# Substitutions in a nanobody against an L7Ae-family ribosomal protein

The target is a ribosomal protein of the L7Ae/L30e/S12e/Gadd45 family from the Terrabacteria group, or possibly one domain of it. Its site combines helix, strand and loop, with charged side chains set among hydrophobic ones.

Target sequence: MLKPLGIANSARKLVSGTDFVVDAIRSNKAKLVFLANDASDNTKKKVRDKASFYGVEIIEDFDTNSLSKEIGKKNIKAIAIIDQGFANMFKK

Starting nanobody: QVQLVESGGGLVQAGDSLRLSCAASGRTSSLRAMAWFRQAPGKEREFVAAITLNLERTYYADSVRGRFTISKDNAKNTVNLRMNSLKSEDTAIYYCAATVKAYFSGISEPDFYDYWGQGTQVTVSS

Here is the predicted structure of the unmutated complex.
Amino acid sequence: MLKPLGIANSARKLVSGTDFVVDAIRSNKAKLVFLANDASDNTKKKVRDKASFYGVEIIEDFDTNSLSKEIGKKNIKAIAIIDQGFANMFKK
Amino acid sequence: QVQLVESGGGLVQAGDSLRLSCAASGRTSSLRAMAWFRQAPGKEREFVAAITLNLERTYYADSVRGRFTISKDNAKNTVNLRMNSLKSEDTAIYYCAATVKAYFSGISEPDFYDYWGQGTQVTVSS
């Protein structure tokens, strides 16, 4: 269920793209990360290592197409939600 | 260093309920998810359930889905497993495990976990 992601994008409460996501993790802005399950091993390692070090949870349930479509972009491998309120919408 | 201590095991009859608890102590701020595994005599350790500690997302083995509920106690570093409709096939030593990884694609694999408890026996008689 990805609809809250599109809403967060419209509210400018996320960043997209691997390098922007890594920067958000390193600066403690990232509250929750989406990592495409079909991303390359190198991309997965880069994001996973930073998220694990800084304590940011990663959701890997969705592929590149699903993530990209939800935020109206192409070829997006990673997304970081930078607002705790939107991140909490994914809590089970 | 993290220590995990299970409690709540015992002898019950089929159809009964039981609640297991796992208390984490030590450097617990690094933990990202906690899980329950079980091992019956002569069998390999198998995944039962897991919960992520930030978003509280839950994962269940098919054999327990709908009968078992994993939950986190926010006021404590404790994870609980409520086991309903117990069957003789649920008889096993139940182990608590914890991981420092922030991603959970391997959450059902024993090698995914960094810390393990000593185990608590659950015996379900017919």

Residues are numbered sequentially along each chain, without an antibody numbering scheme. Every structure and outcome here was predicted by computer, and none was measured.

The starting design used its CDR2 loop to reach target L32, E57, D61, K91 and K92. CDR3 met target R48, A51, S52, E57 and I58, while binder R32 in CDR1 rested on target G55. Each candidate was built from, and compared with, the best design so far, called the current lead. All substitutions are in the binder.

## K101P and A102G

The CDR3 pair K101P and A102G ranked far worse, with no reliable pose. K101 had only grazed target S52, but A102 had packed against target A51 and S52 and hydrogen-bonded through its backbone to S52 and the I58 backbone. Proline restricts a backbone, while glycine loosens it and offers no methyl group for packing. Either could have disturbed this close fit.

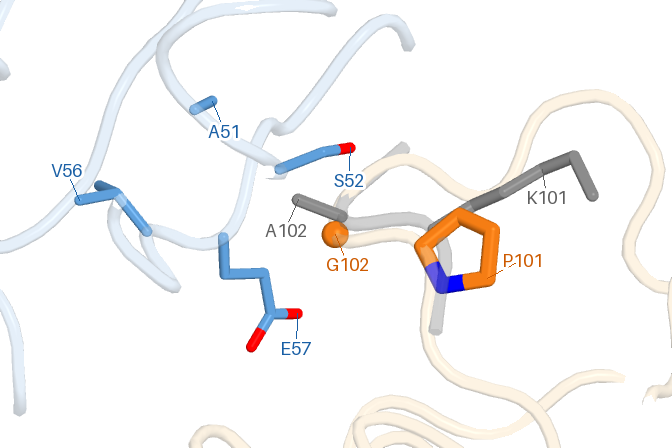
K101P and A102G near target A51, S52, V56 and E57, with old side chains in gray, new ones in orange and target residues in blue. Only one of the repeated predictions is pictured each time, with dashes for its possible hydrogen bonds; the text counts only contacts that most of the models share.

## Y103I

On its own, Y103I ranked far worse. The CDR3 tyrosine had lain against target R48 and I58, and with isoleucine no dependable pose emerged. A flat ring can cover both an arginine and an aliphatic side chain, which the shorter, branched isoleucine probably could not do.

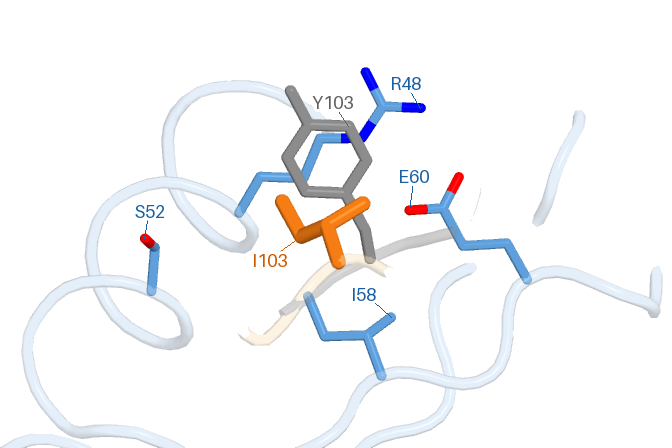
Y103I beside target R48, S52, I58 and E60.

## R32W and A102R

Combining R32W in CDR1 with A102R in CDR3 gave a candidate that ranked far worse and could not be placed with confidence. R32 had packed on target G55, and A102 had sat against the helix at target A51 and S52. Arginine may have been too large for alanine's space, although the rigid tryptophan could also have been responsible.

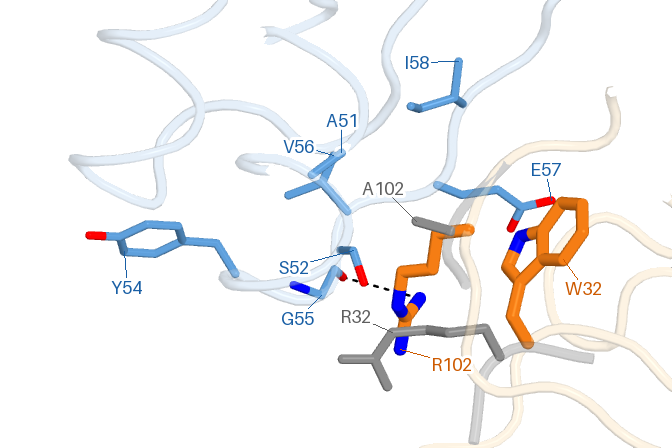
R32W and A102R with target A51, S52 and Y54 through I58.

## N54S and L55Y

With N54S and L55Y in CDR2, the design ranked better and became the current lead. Position 54 stayed marginal to the interface. L55 had packed on target L32, E57 and K91, and tyrosine kept that packing while extending it to K31 and A87. It also added hydrogen bonds to target Q84 and the K31 backbone. The backbone bond to target E57 remained, though the one to K92 was not seen in this model.

A ring with a polar tip suits a hydrophobic patch edged by hydrogen-bonding partners. That makes L55Y the likelier contributor, but it was not tested alone.

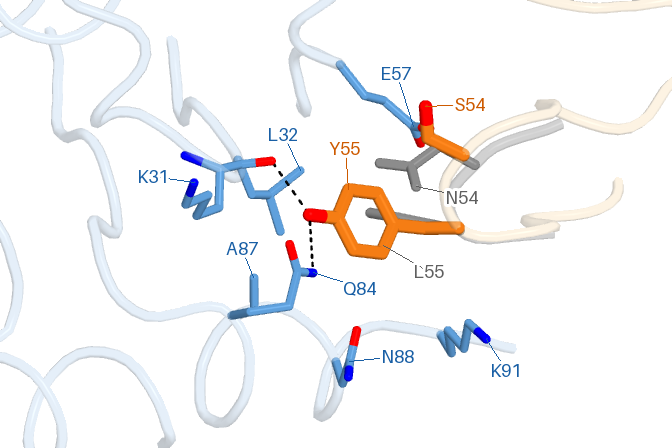
N54S and L55Y among target K31, L32, E57, Q84, A87 and K91.

## T58D and Y103D

T58D together with Y103D ranked far worse, leaving the pose uncertain. T58 in CDR2 had only brushed target K92, whereas Y103 had covered target R48 and I58. Aspartate might in principle pair with arginine, but it offers isoleucine little hydrophobic surface. Losing the ring was a plausible cause, though the effect of T58D could not be separated.

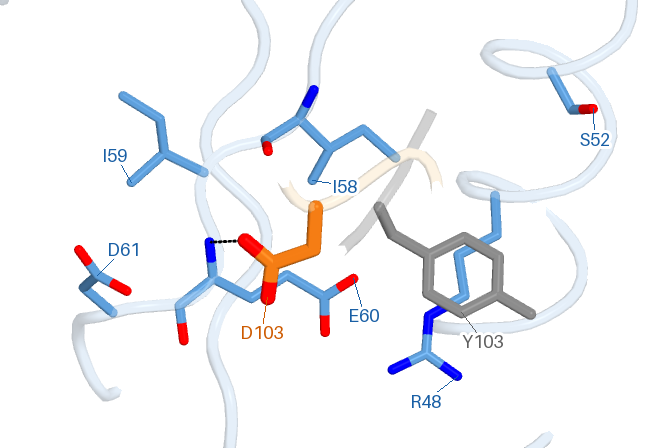
Y103D near target R48, S52, I58 and E60.

## V100Y

The CDR3 substitution V100Y ranked worse. Valine and tyrosine both made only glancing contact with target S52, so the extra bulk added no packing. The contacts did not explain the decline.

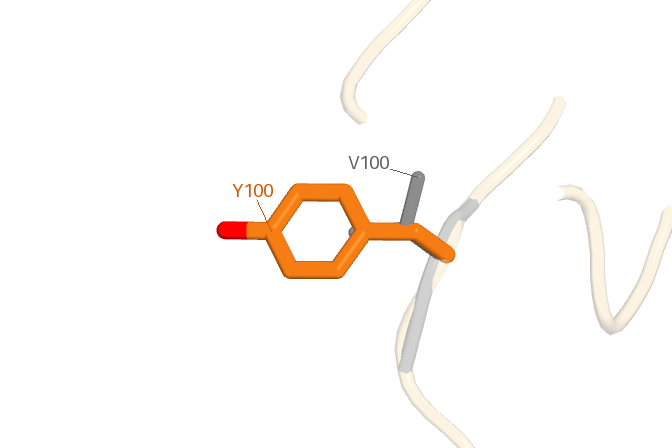
V100Y, with no target residue close enough to be drawn.

## E56S and Y103L

The candidate carrying E56S and Y103L ranked far worse and had no trustworthy pose. In the current lead, E56 in CDR2 only skimmed target K91 and K92, although serine did remove a negative charge near these lysines. Leucine, like isoleucine earlier, may have been a poor replacement for the ring lying on target R48 and I58.

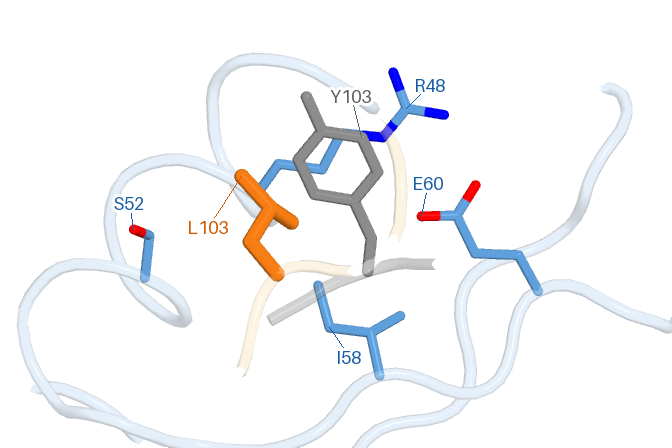
Y103L beside target R48, S52, I58 and E60.

## Y55W and Y103Q

Exchanging two tyrosines through Y55W and Y103Q ranked far worse, and the complex was not reliably modelled. Tryptophan lacks the hydroxyl that probably linked Y55 to target Q84 and the K31 backbone. Glutamine lacks the aromatic face that Y103 had presented to target R48 and I58. Either loss might have been enough.

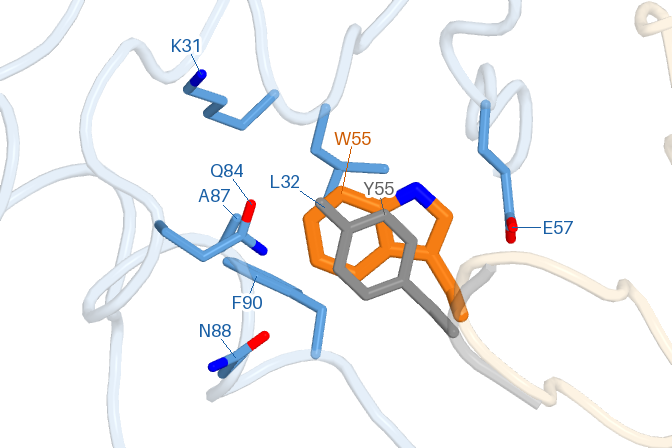
Y55W laid onto the earlier design's pose, with target K31, L32, E57, Q84 and A87.

## V100T and F104S

V100T and F104S, both in CDR3, ranked better and were carried forward in the current lead. Threonine, like valine, hardly met target S52. F104 had packed on target E57, while serine merely grazed I58. Elsewhere, binder E56 gained a salt bridge to target K91, and binder S105 switched its hydrogen bond from target R48 to E60.

Removing a hydrophobic ring from beside a glutamate may have let the loops settle more favorably. Neither substitution was isolated, so the gain belongs to the pair.

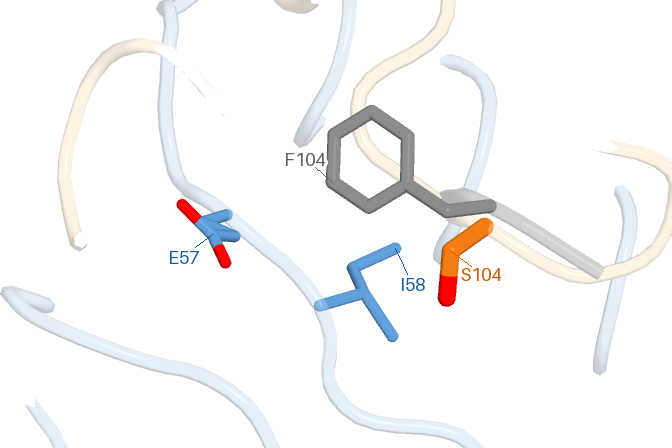
F104S beside target E57 and I58.

## T52S and S105K

Introducing T52S in CDR2 and S105K in CDR3 left the ranking about the same, and the current lead was kept. S52 on the binder preserved threonine's hydrogen bond to target E57 but lost its packing. K105 gave up serine's hydrogen bond to target E60 and only brushed R48 and E60, forming no salt bridge. Binder Y103 also lost the packing it had by then acquired on target E60. Together, these losses carried no evident cost.

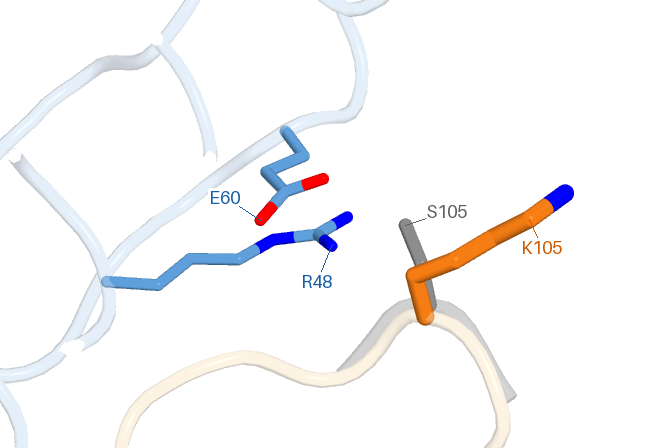
S105K near target R48 and E60.

## Y59M

Y59M ranked better and joined the current lead. Neither tyrosine nor methionine at this CDR2 position kept steady contact with the target, so the contacts offered no explanation. An indirect effect on the loop was possible.

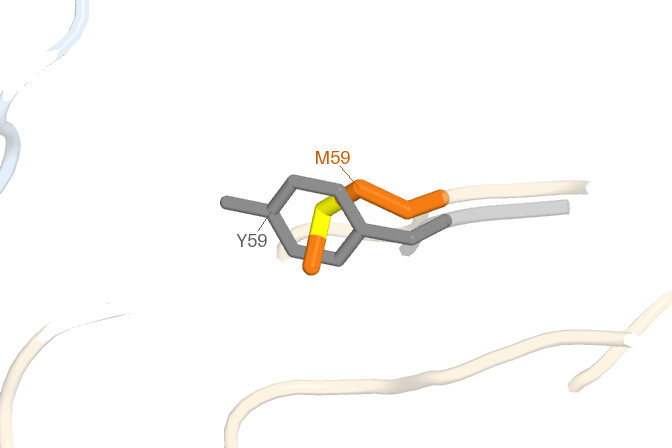
Y59M, with no target residue near enough to be shown.

## R57Y and S105T

Pairing R57Y with S105T ranked far worse, and no convincing pose remained. R57 in CDR2 had packed on target I59 and formed a salt bridge with D61, a charge pairing that tyrosine cannot supply. Threonine kept a hydroxyl where S105 had bonded to target E60, but added a branch. The lost charge seemed the more likely cause, without being isolated.

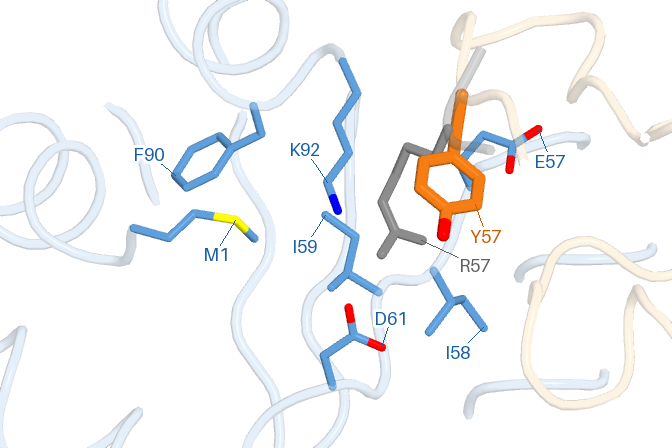
R57Y with target E57, I58, I59, D61, F90 and K92.

## Y103W

By itself, Y103W ranked far worse and yielded no reliable pose. Tyrosine had packed on target R48, I58 and E60. Since tryptophan is also aromatic, the position appeared to need more than a ring, perhaps tyrosine's particular size, shape or hydroxyl.

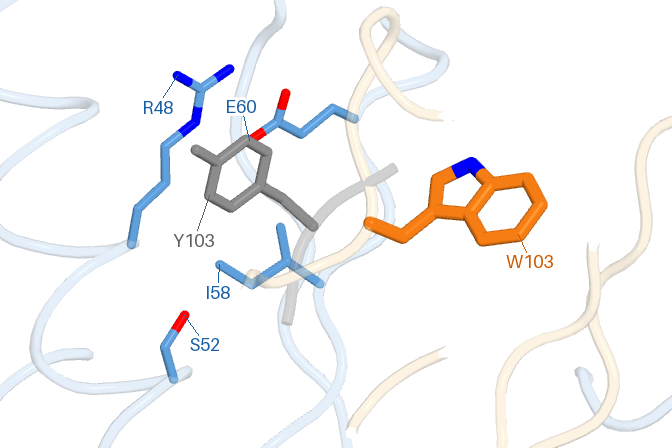
Y103W laid onto the earlier design's pose, beside target R48, S52, I58 and E60.

## S105Y

S105Y ranked far worse. The hydrogen bond to target E60 disappeared, the new ring scarcely reached R48 and E60, and binder Y103 no longer packed on E60. The lysine candidate had lost the same contacts without dropping, so those losses alone did not explain the result. A rigid ring may have been harder to accommodate than a flexible chain.

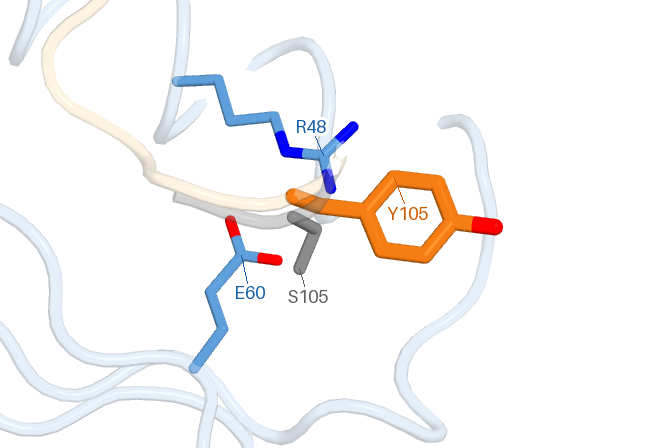
S105Y near target R48 and E60.

## Y55D and S105R

Together, Y55D and S105R ranked far worse, with the binder's placement uncertain. Aspartate removed the ring that had covered target L32 and A87, and would have put a negative charge near target E57. Arginine replaced the small serine bonded to target E60. Both changes were drastic, and their effects could not be told apart.

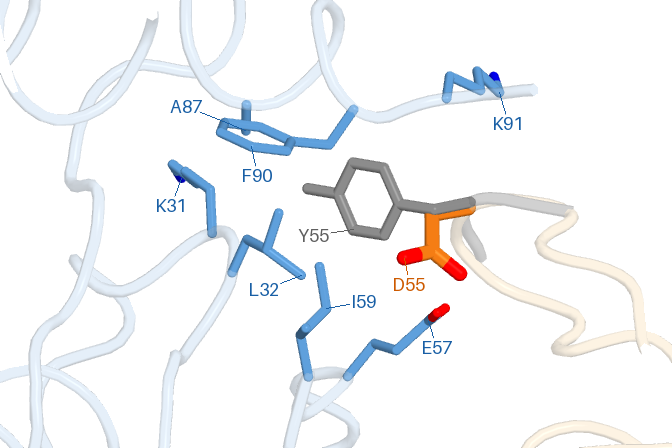
Y55D laid onto the earlier design's pose, with target K31, L32, E57, A87 and K91.

## Y55W and R57K

The CDR2 pair Y55W and R57K ranked far worse and produced no dependable pose. Tryptophan again removed the hydroxyl near target K31 and Q84. Lysine kept the positive charge, but its shorter reach may not have reproduced arginine's contacts with target I59 and D61. Y55W was never tried alone, so either substitution could have caused the drop.

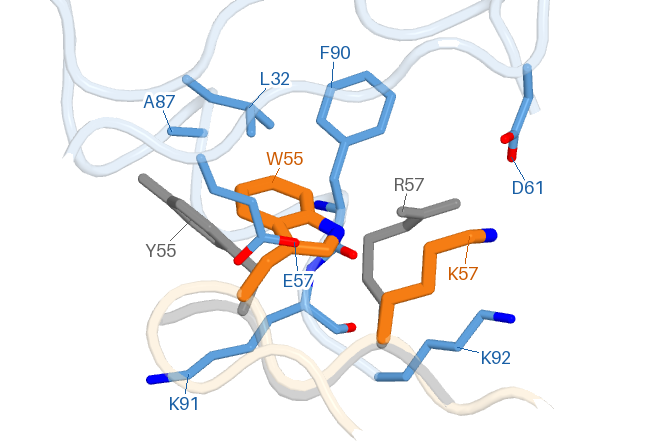
Y55W and R57K laid onto the earlier design's pose, with target L32, E57, D61, A87 and K91.

## The resulting design

The best design carried N54S, L55Y, Y59M, V100T and F104S. It ranked far better than the start, with a confidently predicted interface.

Final sequence: QVQLVESGGGLVQAGDSLRLSCAASGRTSSLRAMAWFRQAPGKEREFVAAITLSYERTMYADSVRGRFTISKDNAKNTVNLRMNSLKSEDTAIYYCAATTKAYSSGISEPDFYDYWGQGTQVTVSS

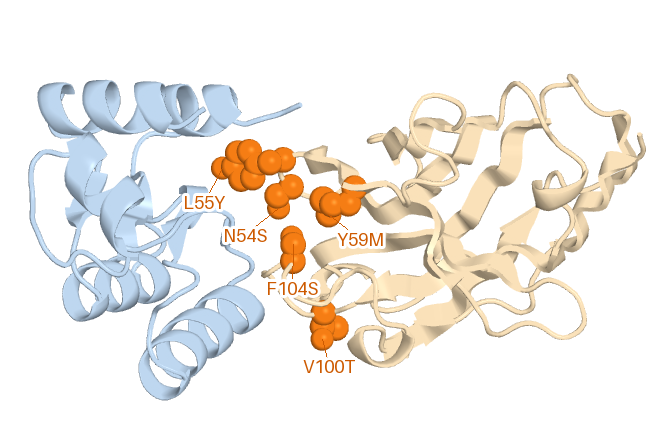
The final complex, with the target in pale blue, the binder in pale orange and the side chains that differ from the start as orange spheres.

## What this target wants from a binder

In CDR2, the predictions favored tyrosine at binder position 55, packing around target L32 and A87 and hydrogen-bonding to Q84 and the K31 backbone. They also favored keeping binder R57 opposite target D61 and a small hydroxyl side chain at 52 for target E57. Binder E56 lay against target K91, while R32 in CDR1 packed on target G55 and bonded to the S52 backbone.

In CDR3, the clearest preference was for Y103 against target R48, I58 and E60, as every candidate that replaced it ranked far worse. The models also supported a small alanine at 102, with its backbone bonded to the target, and serine at 105 facing target E60. Methionine at 59 and the T100 and S104 pair were favored despite little direct contact.

The predictions argued against tyrosine at 100 or 105, and against isoleucine or tryptophan at 103. Replacing binder R32, Y55, R57, K101 or A102 also looked unfavorable, although that evidence came only from paired substitutions.